Designing a minibinder against a bacterial response regulatory domain

The target was a bacterial response regulatory domain-containing protein, with this sequence: MASTNSPYLLVVEDSDEDFEALNRVLGRHCEIEVPLRRCYDGDEALDFLYHKGDYAETETIGPPSLILLDLNMPGSNGREVLQQLKQDEQLRVIPVVVFTTSSNPKDIETCYRHGANSYLIKPMKVQQLKSSVCQLLNYWFGVTTLPETALSATALKRSA

The starting point was a 90-residue minibinder: RRRRRRRRRWSAMFLRFLNELEDSPYADEIYELFDELAYYGVDPAYAFAALFALIEYDDDDDAKRDILDRLRDLLEEAKRRRRRRRRRNQ

Predicted starting complex, target first:
Amino acid sequence: MASTNSPYLLVVEDSDEDFEALNRVLGRHCEIEVPLRRCYDGDEALDFLYHKGDYAETETIGPPSLILLDLNMPGSNGREVLQQLKQDEQLRVIPVVVFTTSSNPKDIETCYRHGANSYLIKPMKVQQLKSSVCQLLNYWFGVTTLPETALSATALKRSA
Amino acid sequence: RRRRRRRRRWSAMFLRFLNELEDSPYADEIYELFDELAYYGVDPAYAFAALFALIEYDDDDDAKRDILDRLRDLLEEAKRRRRRRRRRNQ
């Protein structure tokens, strides 16, 4: 049975409100529709990507095409997720877009140095949210060519 | 003995979007309603759908009234659910 990899966006976001805003824009206001998966924090995201813990039975689910990552989650896990993903030889090819309230120039520079592919500040207005999210989808799913190495079903094991 | 009412808050981004309606003639009603929706834990998906619609139809009073009426219905249902849960927990 051949492994298949359908494109999807992984959203790492602890706020139900912010996730639902993204979900609504993606489902109703963008020309490109992409399935979403949500992780509530960095530990869950790492478990999902490495197929560990509650996600051990998901080895047939390929990696996401794009990760939308909030930095401001309990325990500051977003920065750790970014660093770990970009140090991993197989996972580093997944683009990571930071989506956060922080406009601190140090946070922005640090994330780019750690390999973030872009940095979006959570907007002040709904129309800005619609514009930013739909442009993000159009660019990553409609314009760019993404790697297809995700068709390898082999999950990386975390060191125990 | 009455416990102090616990305040639930929308996220910072949600509140920013809510402020887009600050100049609406319905602003006070909208703010009060969304405060209550947060307190009673109304599903964020419905709350955002209503907020987006209120912003999109800001200059259509009939549409705004319809949206606000639907939100009041959601709030009353949430209030009924909380009363049922409290009776079960006694």
């Amino acid at each position: 049975m051949a492994s298949t990899n359908s494109p999807y966006l992984l959203v790492v976001e602890d706020s139900d409100e912010d996730f639902e805003a993204l979900n609504r824009v993606l489902g109703r206001h963008c020309e490109i529709e992409v399935p979403l998966r949500r992780c509530y924090d960095g530990d869950e995201a790492l478990d999902f990507l490495y197929h560990k813990g509650d996600y051990a039975e998901t080895e047939t689910i390929g990696p996401p095409s794009l990760i939308l990552l909030d930095l401001n989650m309990p325990g500051s896990n977003g920065r750790e997720v970014l660093q770990q993903l970009k140090q991993d030889e197989q996972l580093r090819v997944i683009p990571v877009v930071v989506f956060t309230t922080s406009s601190n120039p140090k946070d922005i520079e640090t994330c780019y140095r750690h390999g973030a592919n872009s940095y979006l500040i959570k907007p002040m207005k709904v129309q800005q949210l619609k514009s930013s999210v739909c442009q993000l989808l159009n660019y990553w799913f409609g314009v760019t060519t993404l790697p297809e190495t995700a068709l390898s079903a082999t999950a990386l094991k975390r060191s125990a | 003995r009455r416990r102090r009412r616990r305040r639930r808050r929308w996220s910072a981004m949600f509140l920013r979007f809510l402020n887009e309606l600050e100049d609406s003639p319905y602003a006070d009603e909208i703010y009060e309603l969304f405060d209550e929706l947060a307190y009673y834990g109304v599903d964020p998906a419905y709350a955002f759908a209503a907020l987006f619609a209120l912003i999109e139809y800001d200059d259509d009073d009939d549409a705004k009234r319809d949206i606000l009426d639907r939100l009041r219905d959601l709030l009353e249902e949430a209030k009924r659910r909380r009363r049922r849960r409290r009776r079960r927990n006694q």

The site combined an acidic stretch of the target, including Asp16, Glu17, Asp18 and Glu20, with a more hydrophobic patch around Ala21, Val25, Pro123, Met124, Val126 and Leu129. The binder met it with its first and third helices and the loop leading into the first. All structures and binding effects described here were computed, and experiments would be needed to confirm them.

Design 1. The binder mutation Pro44Gly was predicted to boost binding. At the start of the third helix, proline had rested against the target's Asp16 and Glu17, which glycine only grazed. The binder's Asp43 also came near the like-charged target Asp16. Neither change explained the gain, though glycine may have let the backbone settle more comfortably. This became the best design so far, and Gly44 was carried forward.

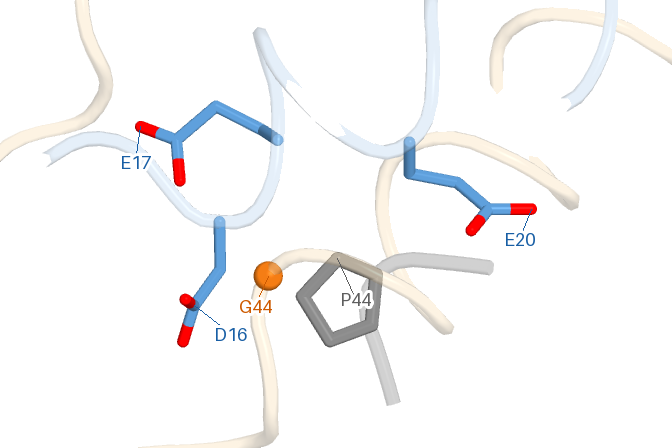
Pro44Gly is shown beside target Asp16, Glu17 and Glu20, with the old side chain in gray, the new one in orange and target residues in blue. Throughout, dashed lines are the polar contacts of just the one model drawn; the description keeps to bonds found in a majority of the models.

Design 2. With Phe17Gln and Glu56Ser, predicted affinity fell sharply, and no reliable bound structure emerged. The binder's Phe17, in the first helix, had lain against target Pro123, Met124, Lys125, Val126 and Leu129, while Glu56, in the third, had formed a salt bridge with target Lys130. Either loss could have mattered, and both mutations were dropped.

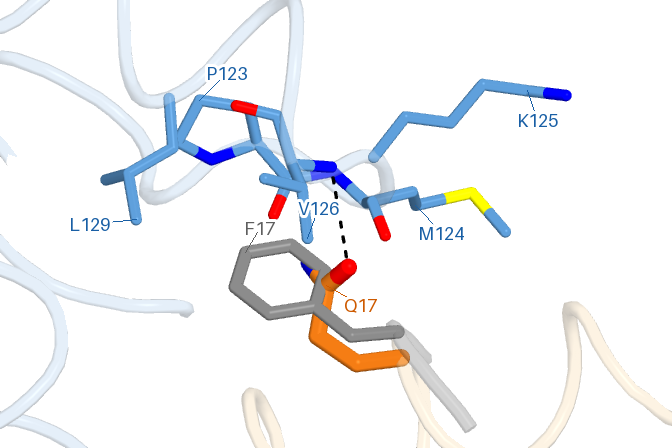
Phe17Gln is shown with target Pro123, Met124, Lys125, Val126 and Leu129.

Design 3. Arg4Gly together with Arg16Ile was strongly disfavored by the calculation. Binder position 4, in the opening loop, made no lasting contact either way. In the first helix, isoleucine kept Arg16's contact with target Met124 but lost its hydrogen bond to the backbone of target Lys122. The binder's Met13 also left target Pro123, while Ala49 reached target Arg24. The pair was discarded, with the cause unresolved.

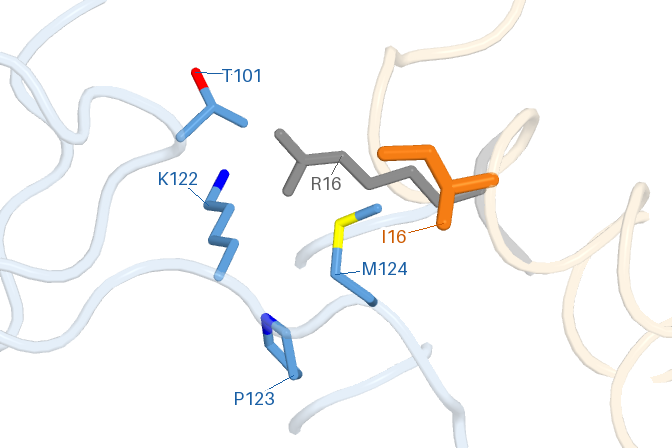
Arg16Ile appears with target Thr101, Lys122, Pro123 and Met124.

Design 4. Ser11Gly was predicted to bind far worse than the best design so far. Just before the binder's first helix, serine had nestled against target Glu17, with a backbone hydrogen bond to it and another hydrogen bond to Asp18. Glycine merely brushed this region. New contacts by the binder's Met13 and Ile55 did not compensate, suggesting that serine's polar anchoring mattered. Serine stayed.

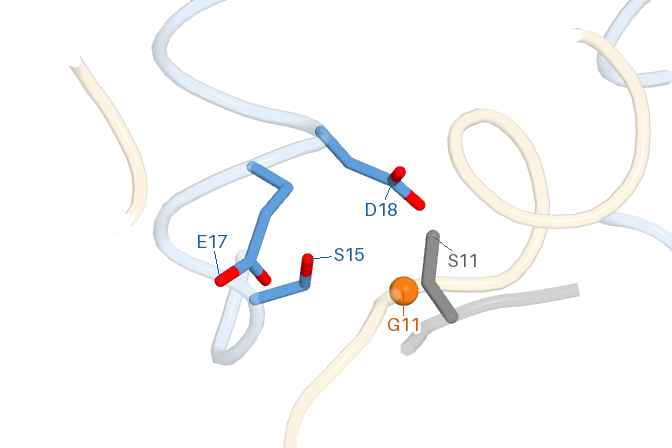
Ser11Gly is drawn next to target Ser15, Glu17 and Asp18.

Design 5. The combination of Glu20Asp and Phe52Val ranked much worse. In the binder's first helix, the shorter aspartate gained a salt bridge with target Lys125 but gave up glutamate's hydrogen bond to the Val126 backbone. In the third helix, valine still touched target Val126 but lacked phenylalanine's reach to His29 and Lys130. The binder's Met13 lost target Pro123 too. Either shortening could have been responsible, and neither was kept.

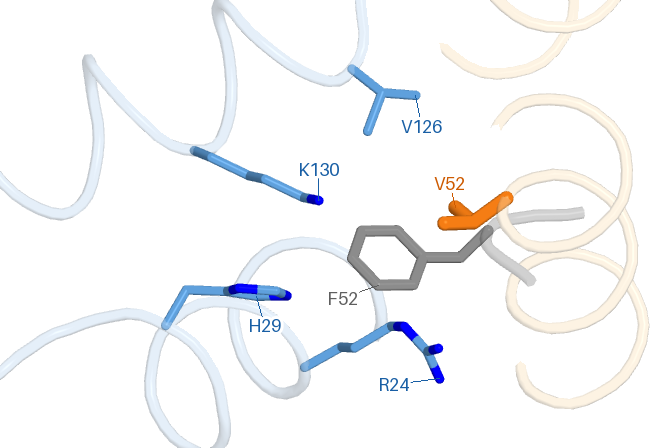
Phe52Val is shown among target Arg24, His29, Val126 and Lys130.

Design 6. Phe17Asn was predicted to diminish binding greatly, leaving no dependable model of the complex. This time the binder's position 17 changed alone. A small polar amide was probably a poor substitute for a ring covering the target's hydrophobic patch from Pro123 to Leu129, a reading that also fitted the earlier glutamine. Phenylalanine was retained.

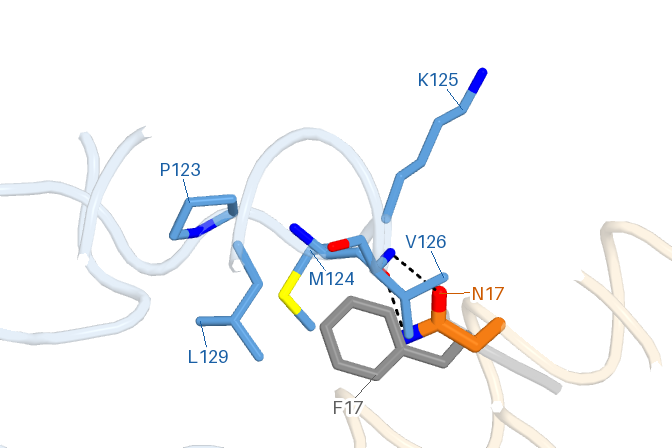
Phe17Asn is set against target Pro123, Met124, Lys125, Val126 and Leu129.

Design 7. Phe14Met with Glu20Ile ranked far worse, and the binder could not be placed with confidence. Its Phe14, in the first helix, had leaned on target Glu17. Its Glu20 had lain along target Lys125 and hydrogen-bonded to the Val126 backbone, something an isoleucine side chain cannot do. The two effects could not be separated, and both mutations were set aside.

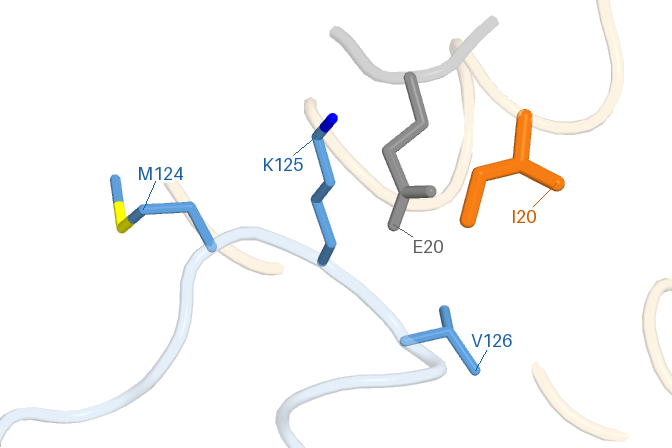
Glu20Ile is shown near target Met124, Lys125 and Val126.

Design 8. Phe52Thr was predicted to bind worse. The binder's ring had reached target His29, Val126 and Lys130, whereas threonine held no stable contact, and the salt bridge from binder Glu56 to target Lys130 disappeared. Together with the earlier valine, this suggested that a short side chain could not span the gap. Phe52 remained.

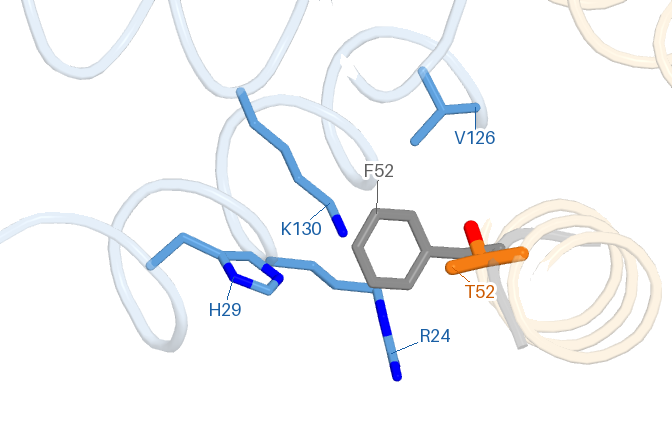
Phe52Thr appears with target Arg24, His29, Val126 and Lys130.

Design 9. For Phe17Ala plus Gly44Ala, predicted affinity fell steeply, with no credible binding arrangement. Alanine at binder position 17 removed the ring from the target's hydrophobic patch, while at 44 it added a methyl group near target Asp16 and Glu17. Given the asparagine result, losing the ring was the likelier cause, though Ala44 was not tested alone. Neither was adopted.

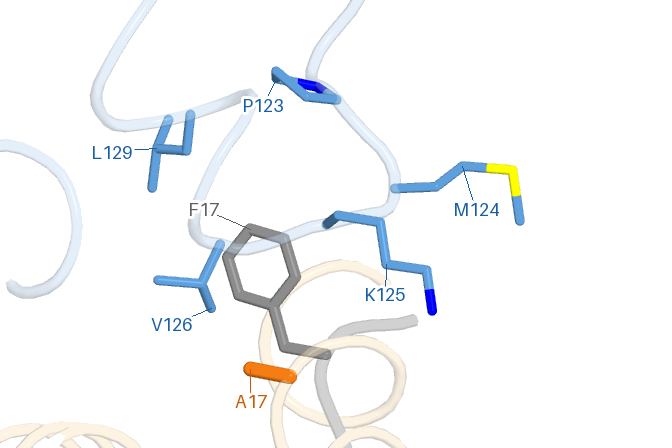
Phe17Ala is drawn with target Pro123, Met124, Lys125, Val126 and Leu129.

Design 10. Phe14Arg was heavily disfavored by the calculation, which found no convincing complex. The binder's Phe14 had lain against target Glu17, so a positive charge might have seemed a natural partner. The result suggested instead that this position needed a nonpolar surface against the glutamate's carbon chain, or for the binder's own packing. Arginine was rejected.

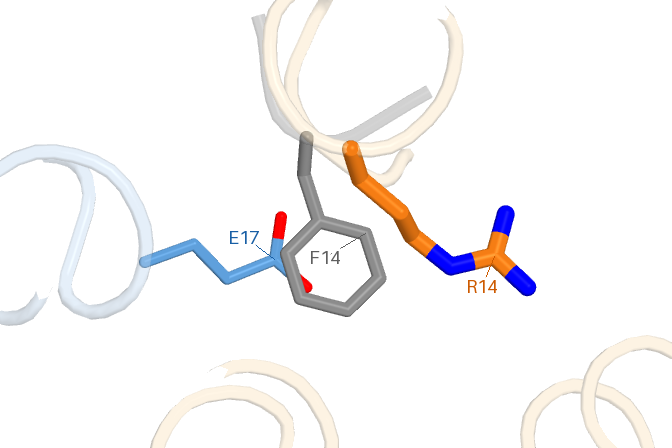
Phe14Arg is shown beside target Glu17.

Design 11. Glu20Trp was predicted to bind much worse, and its placement on the target was uncertain. The binder's glutamate had offered a negative charge beside target Lys125 and a hydrogen bond acceptor for the Val126 backbone. Bulky tryptophan offered neither. Aspartate and isoleucine had also appeared in poorer designs, consistent with a need for both reach and a carboxylate. Glu20 stayed.

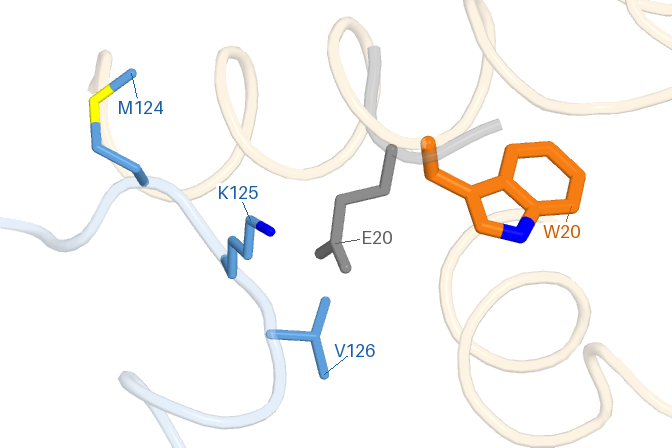
Glu20Trp, laid onto the earlier design's pose, is shown with target Met124, Lys125 and Val126.

Design 12. Ser11Asn ranked far below the best design so far. Asparagine hydrogen-bonded to target Ser15 and Asp18 but lost serine's hold on Glu17. The binder's Met13 and Phe17 both slipped off target Pro123, although Ile55 gained target Val126. Polarity alone was apparently insufficient, and serine's compact fit probably mattered as well, so it was kept.

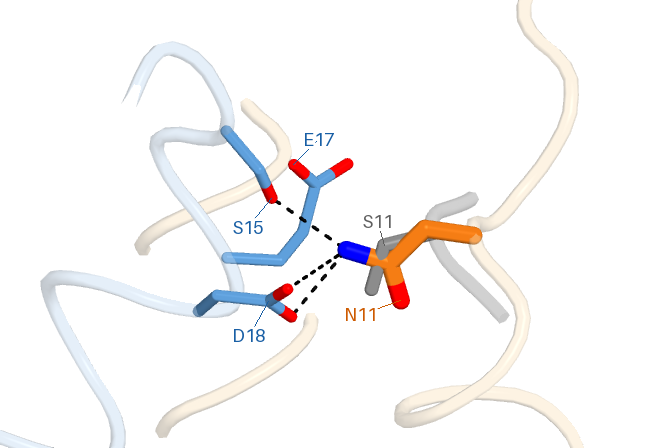
Ser11Asn appears among target Ser15, Glu17 and Asp18.

Design 13. Phe14Leu was predicted to diminish binding. Leucine sat against target Glu17 just as the binder's phenylalanine had, so the contacts did not account for the decline. It was a milder setback than arginine, perhaps because leucine preserved the nonpolar character while lacking the broad, flat ring. Phe14 was retained.

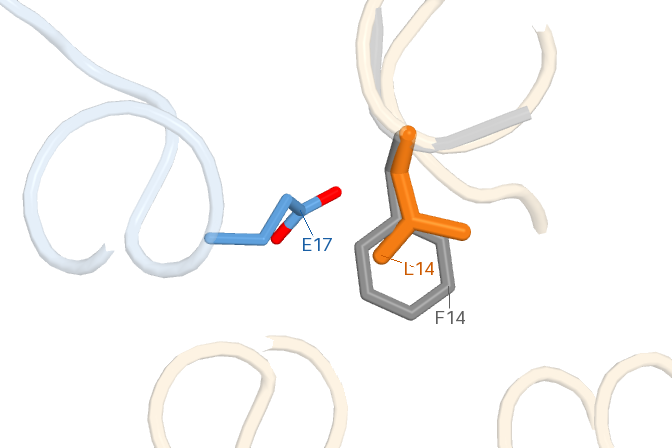
Phe14Leu is drawn alongside target Glu17.

Design 14. With Phe48Lys, predicted affinity fell. This residue of the binder's third helix had covered target Glu17, Glu20, Ala21 and Arg24. Lysine lay toward the acidic Asp16, Glu17 and Glu20 instead, and the binder shifted. Its Glu56 gained a salt bridge with target Arg24 and its Phe52 traded target His29 for Ala21, while its Ala45 lost target Glu20. Nonpolar packing seemed worth more here than complementary charge, and lysine was dropped.

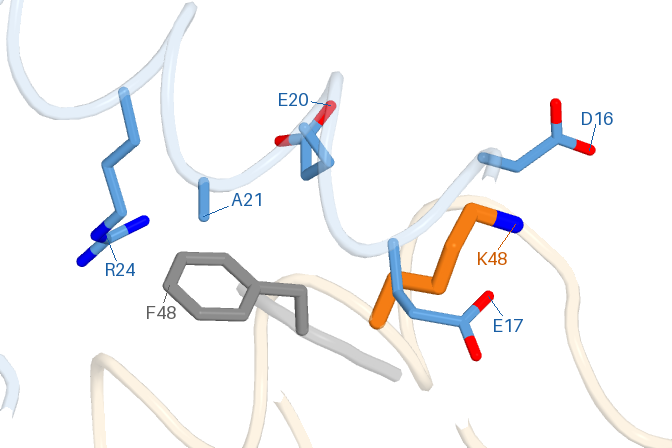
Phe48Lys is shown with target Asp16, Glu17, Glu20, Ala21 and Arg24.

Design 15. Arg3Met and Ser11Leu together ranked far worse, yielding no trustworthy bound structure. The binder's Arg3, in the opening loop, had made no persistent target contact. Leucine at 11 put a larger, nonpolar group where serine had bonded to target Glu17 and Asp18. The other substitutions at 11 made it the likelier cause, without proving it. Both mutations were discarded.

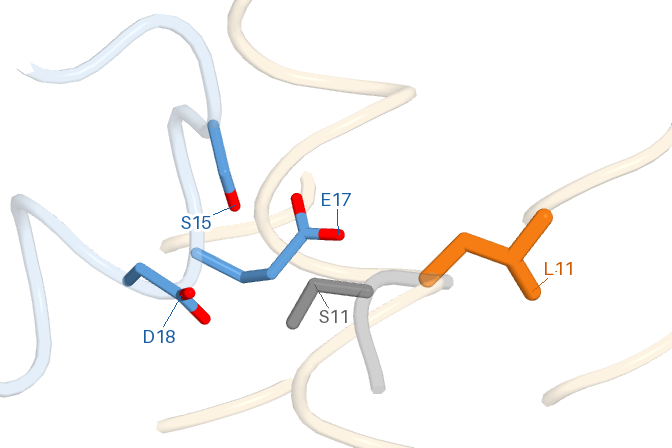
Ser11Leu, superimposed on the earlier design's pose, is shown with target Ser15, Glu17 and Asp18.

Design 16. Ala12Pro was favored by the calculation. At the start of the binder's first helix, alanine had hardly reached target Thr101, whereas proline's ring settled against it. Proline is often well suited to a helix's first turn, and it may also have steadied the neighboring Ser11. Pro12 joined Gly44 in the best design so far.

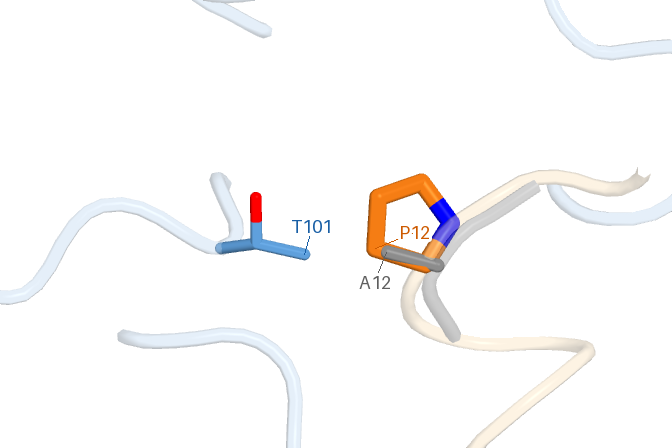
Ala12Pro is shown next to target Thr101.

Design 17. Arg16Gly with Phe48Met was predicted to bind better. Binder position 16 gave up its contact with target Thr101 and its hydrogen bond to the Lys122 backbone, and only skimmed Met124. Losing that bond alone was therefore an unlikely explanation for design 3. Methionine at 48 kept target Glu17, Glu20 and Ala21 but released Arg24, which the binder's Ala49 now touched. Binder Phe52 exchanged target His29 and Lys130 for Ala21 and Val25, and binder Phe17 lost target Pro123. A flexible nonpolar residue at 48 may have eased this repacking, but neither mutation could be credited separately. Both were carried forward.

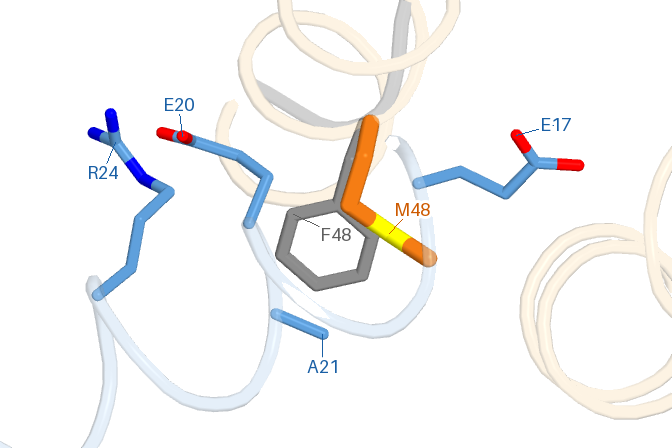
Phe48Met is drawn among target Glu17, Glu20, Ala21 and Arg24.

Design 18. Met13Phe ranked worse than the best design so far. In the binder's first helix, phenylalanine preserved methionine's contacts with target Asp18, Lys122, Pro123 and Leu129, and added Ala21. The contacts thus offered no explanation, though a rigid ring may have fitted less comfortably than a flexible chain. Methionine stayed.

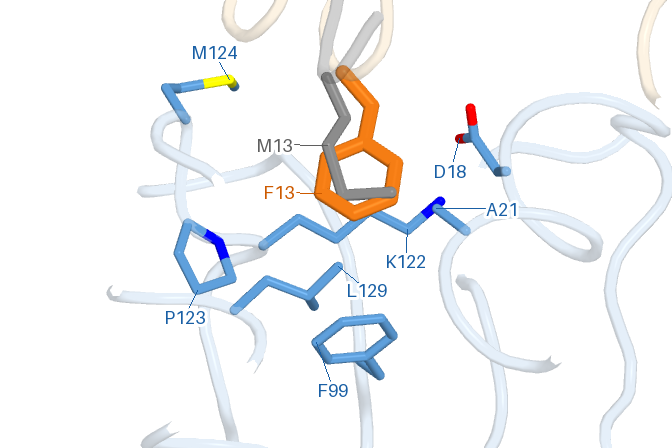
Met13Phe appears with target Asp18, Ala21, Phe99, Lys122, Pro123, Met124 and Leu129.

The best design overall was design 17, carrying Ala12Pro, Arg16Gly, Pro44Gly and Phe48Met. It was predicted to bind far better than the starting design, with a confidently modelled interface. Its sequence was: RRRRRRRRRWSPMFLGFLNELEDSPYADEIYELFDELAYYGVDGAYAMAALFALIEYDDDDDAKRDILDRLRDLLEEAKRRRRRRRRRNQ

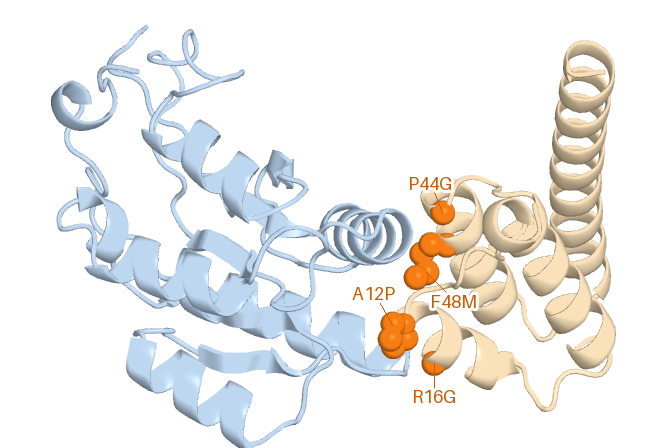
The whole final complex is shown with the target in pale blue, the binder in pale orange and the side chains that differ from the start as orange spheres.

What, then, did this target want? The predictions favored nonpolar packing held between precise polar anchors. On the binder, that meant aromatic Phe17 over target Met124, Val126 and Leu129, flexible Met13 beside target Pro123 and Leu129, aromatic Phe14 against target Glu17, and a large ring at 52 reaching target Ala21, Arg24, Val25 and Val126. The anchors were the binder's small Ser11, bonded to target Glu17 and Asp18, and its long, acidic Glu20, bonded to the target's Val126 backbone.

Around these, the predictions favored proline at binder position 12 and glycine at 44, with methionine at 48 and glycine at 16 supported only as a pair. They argued against shrinking the rings at 17 and 52, replacing either anchor, putting a ring at 13, or placing positive charges at 14 and 48, even though the target surface facing them was acidic.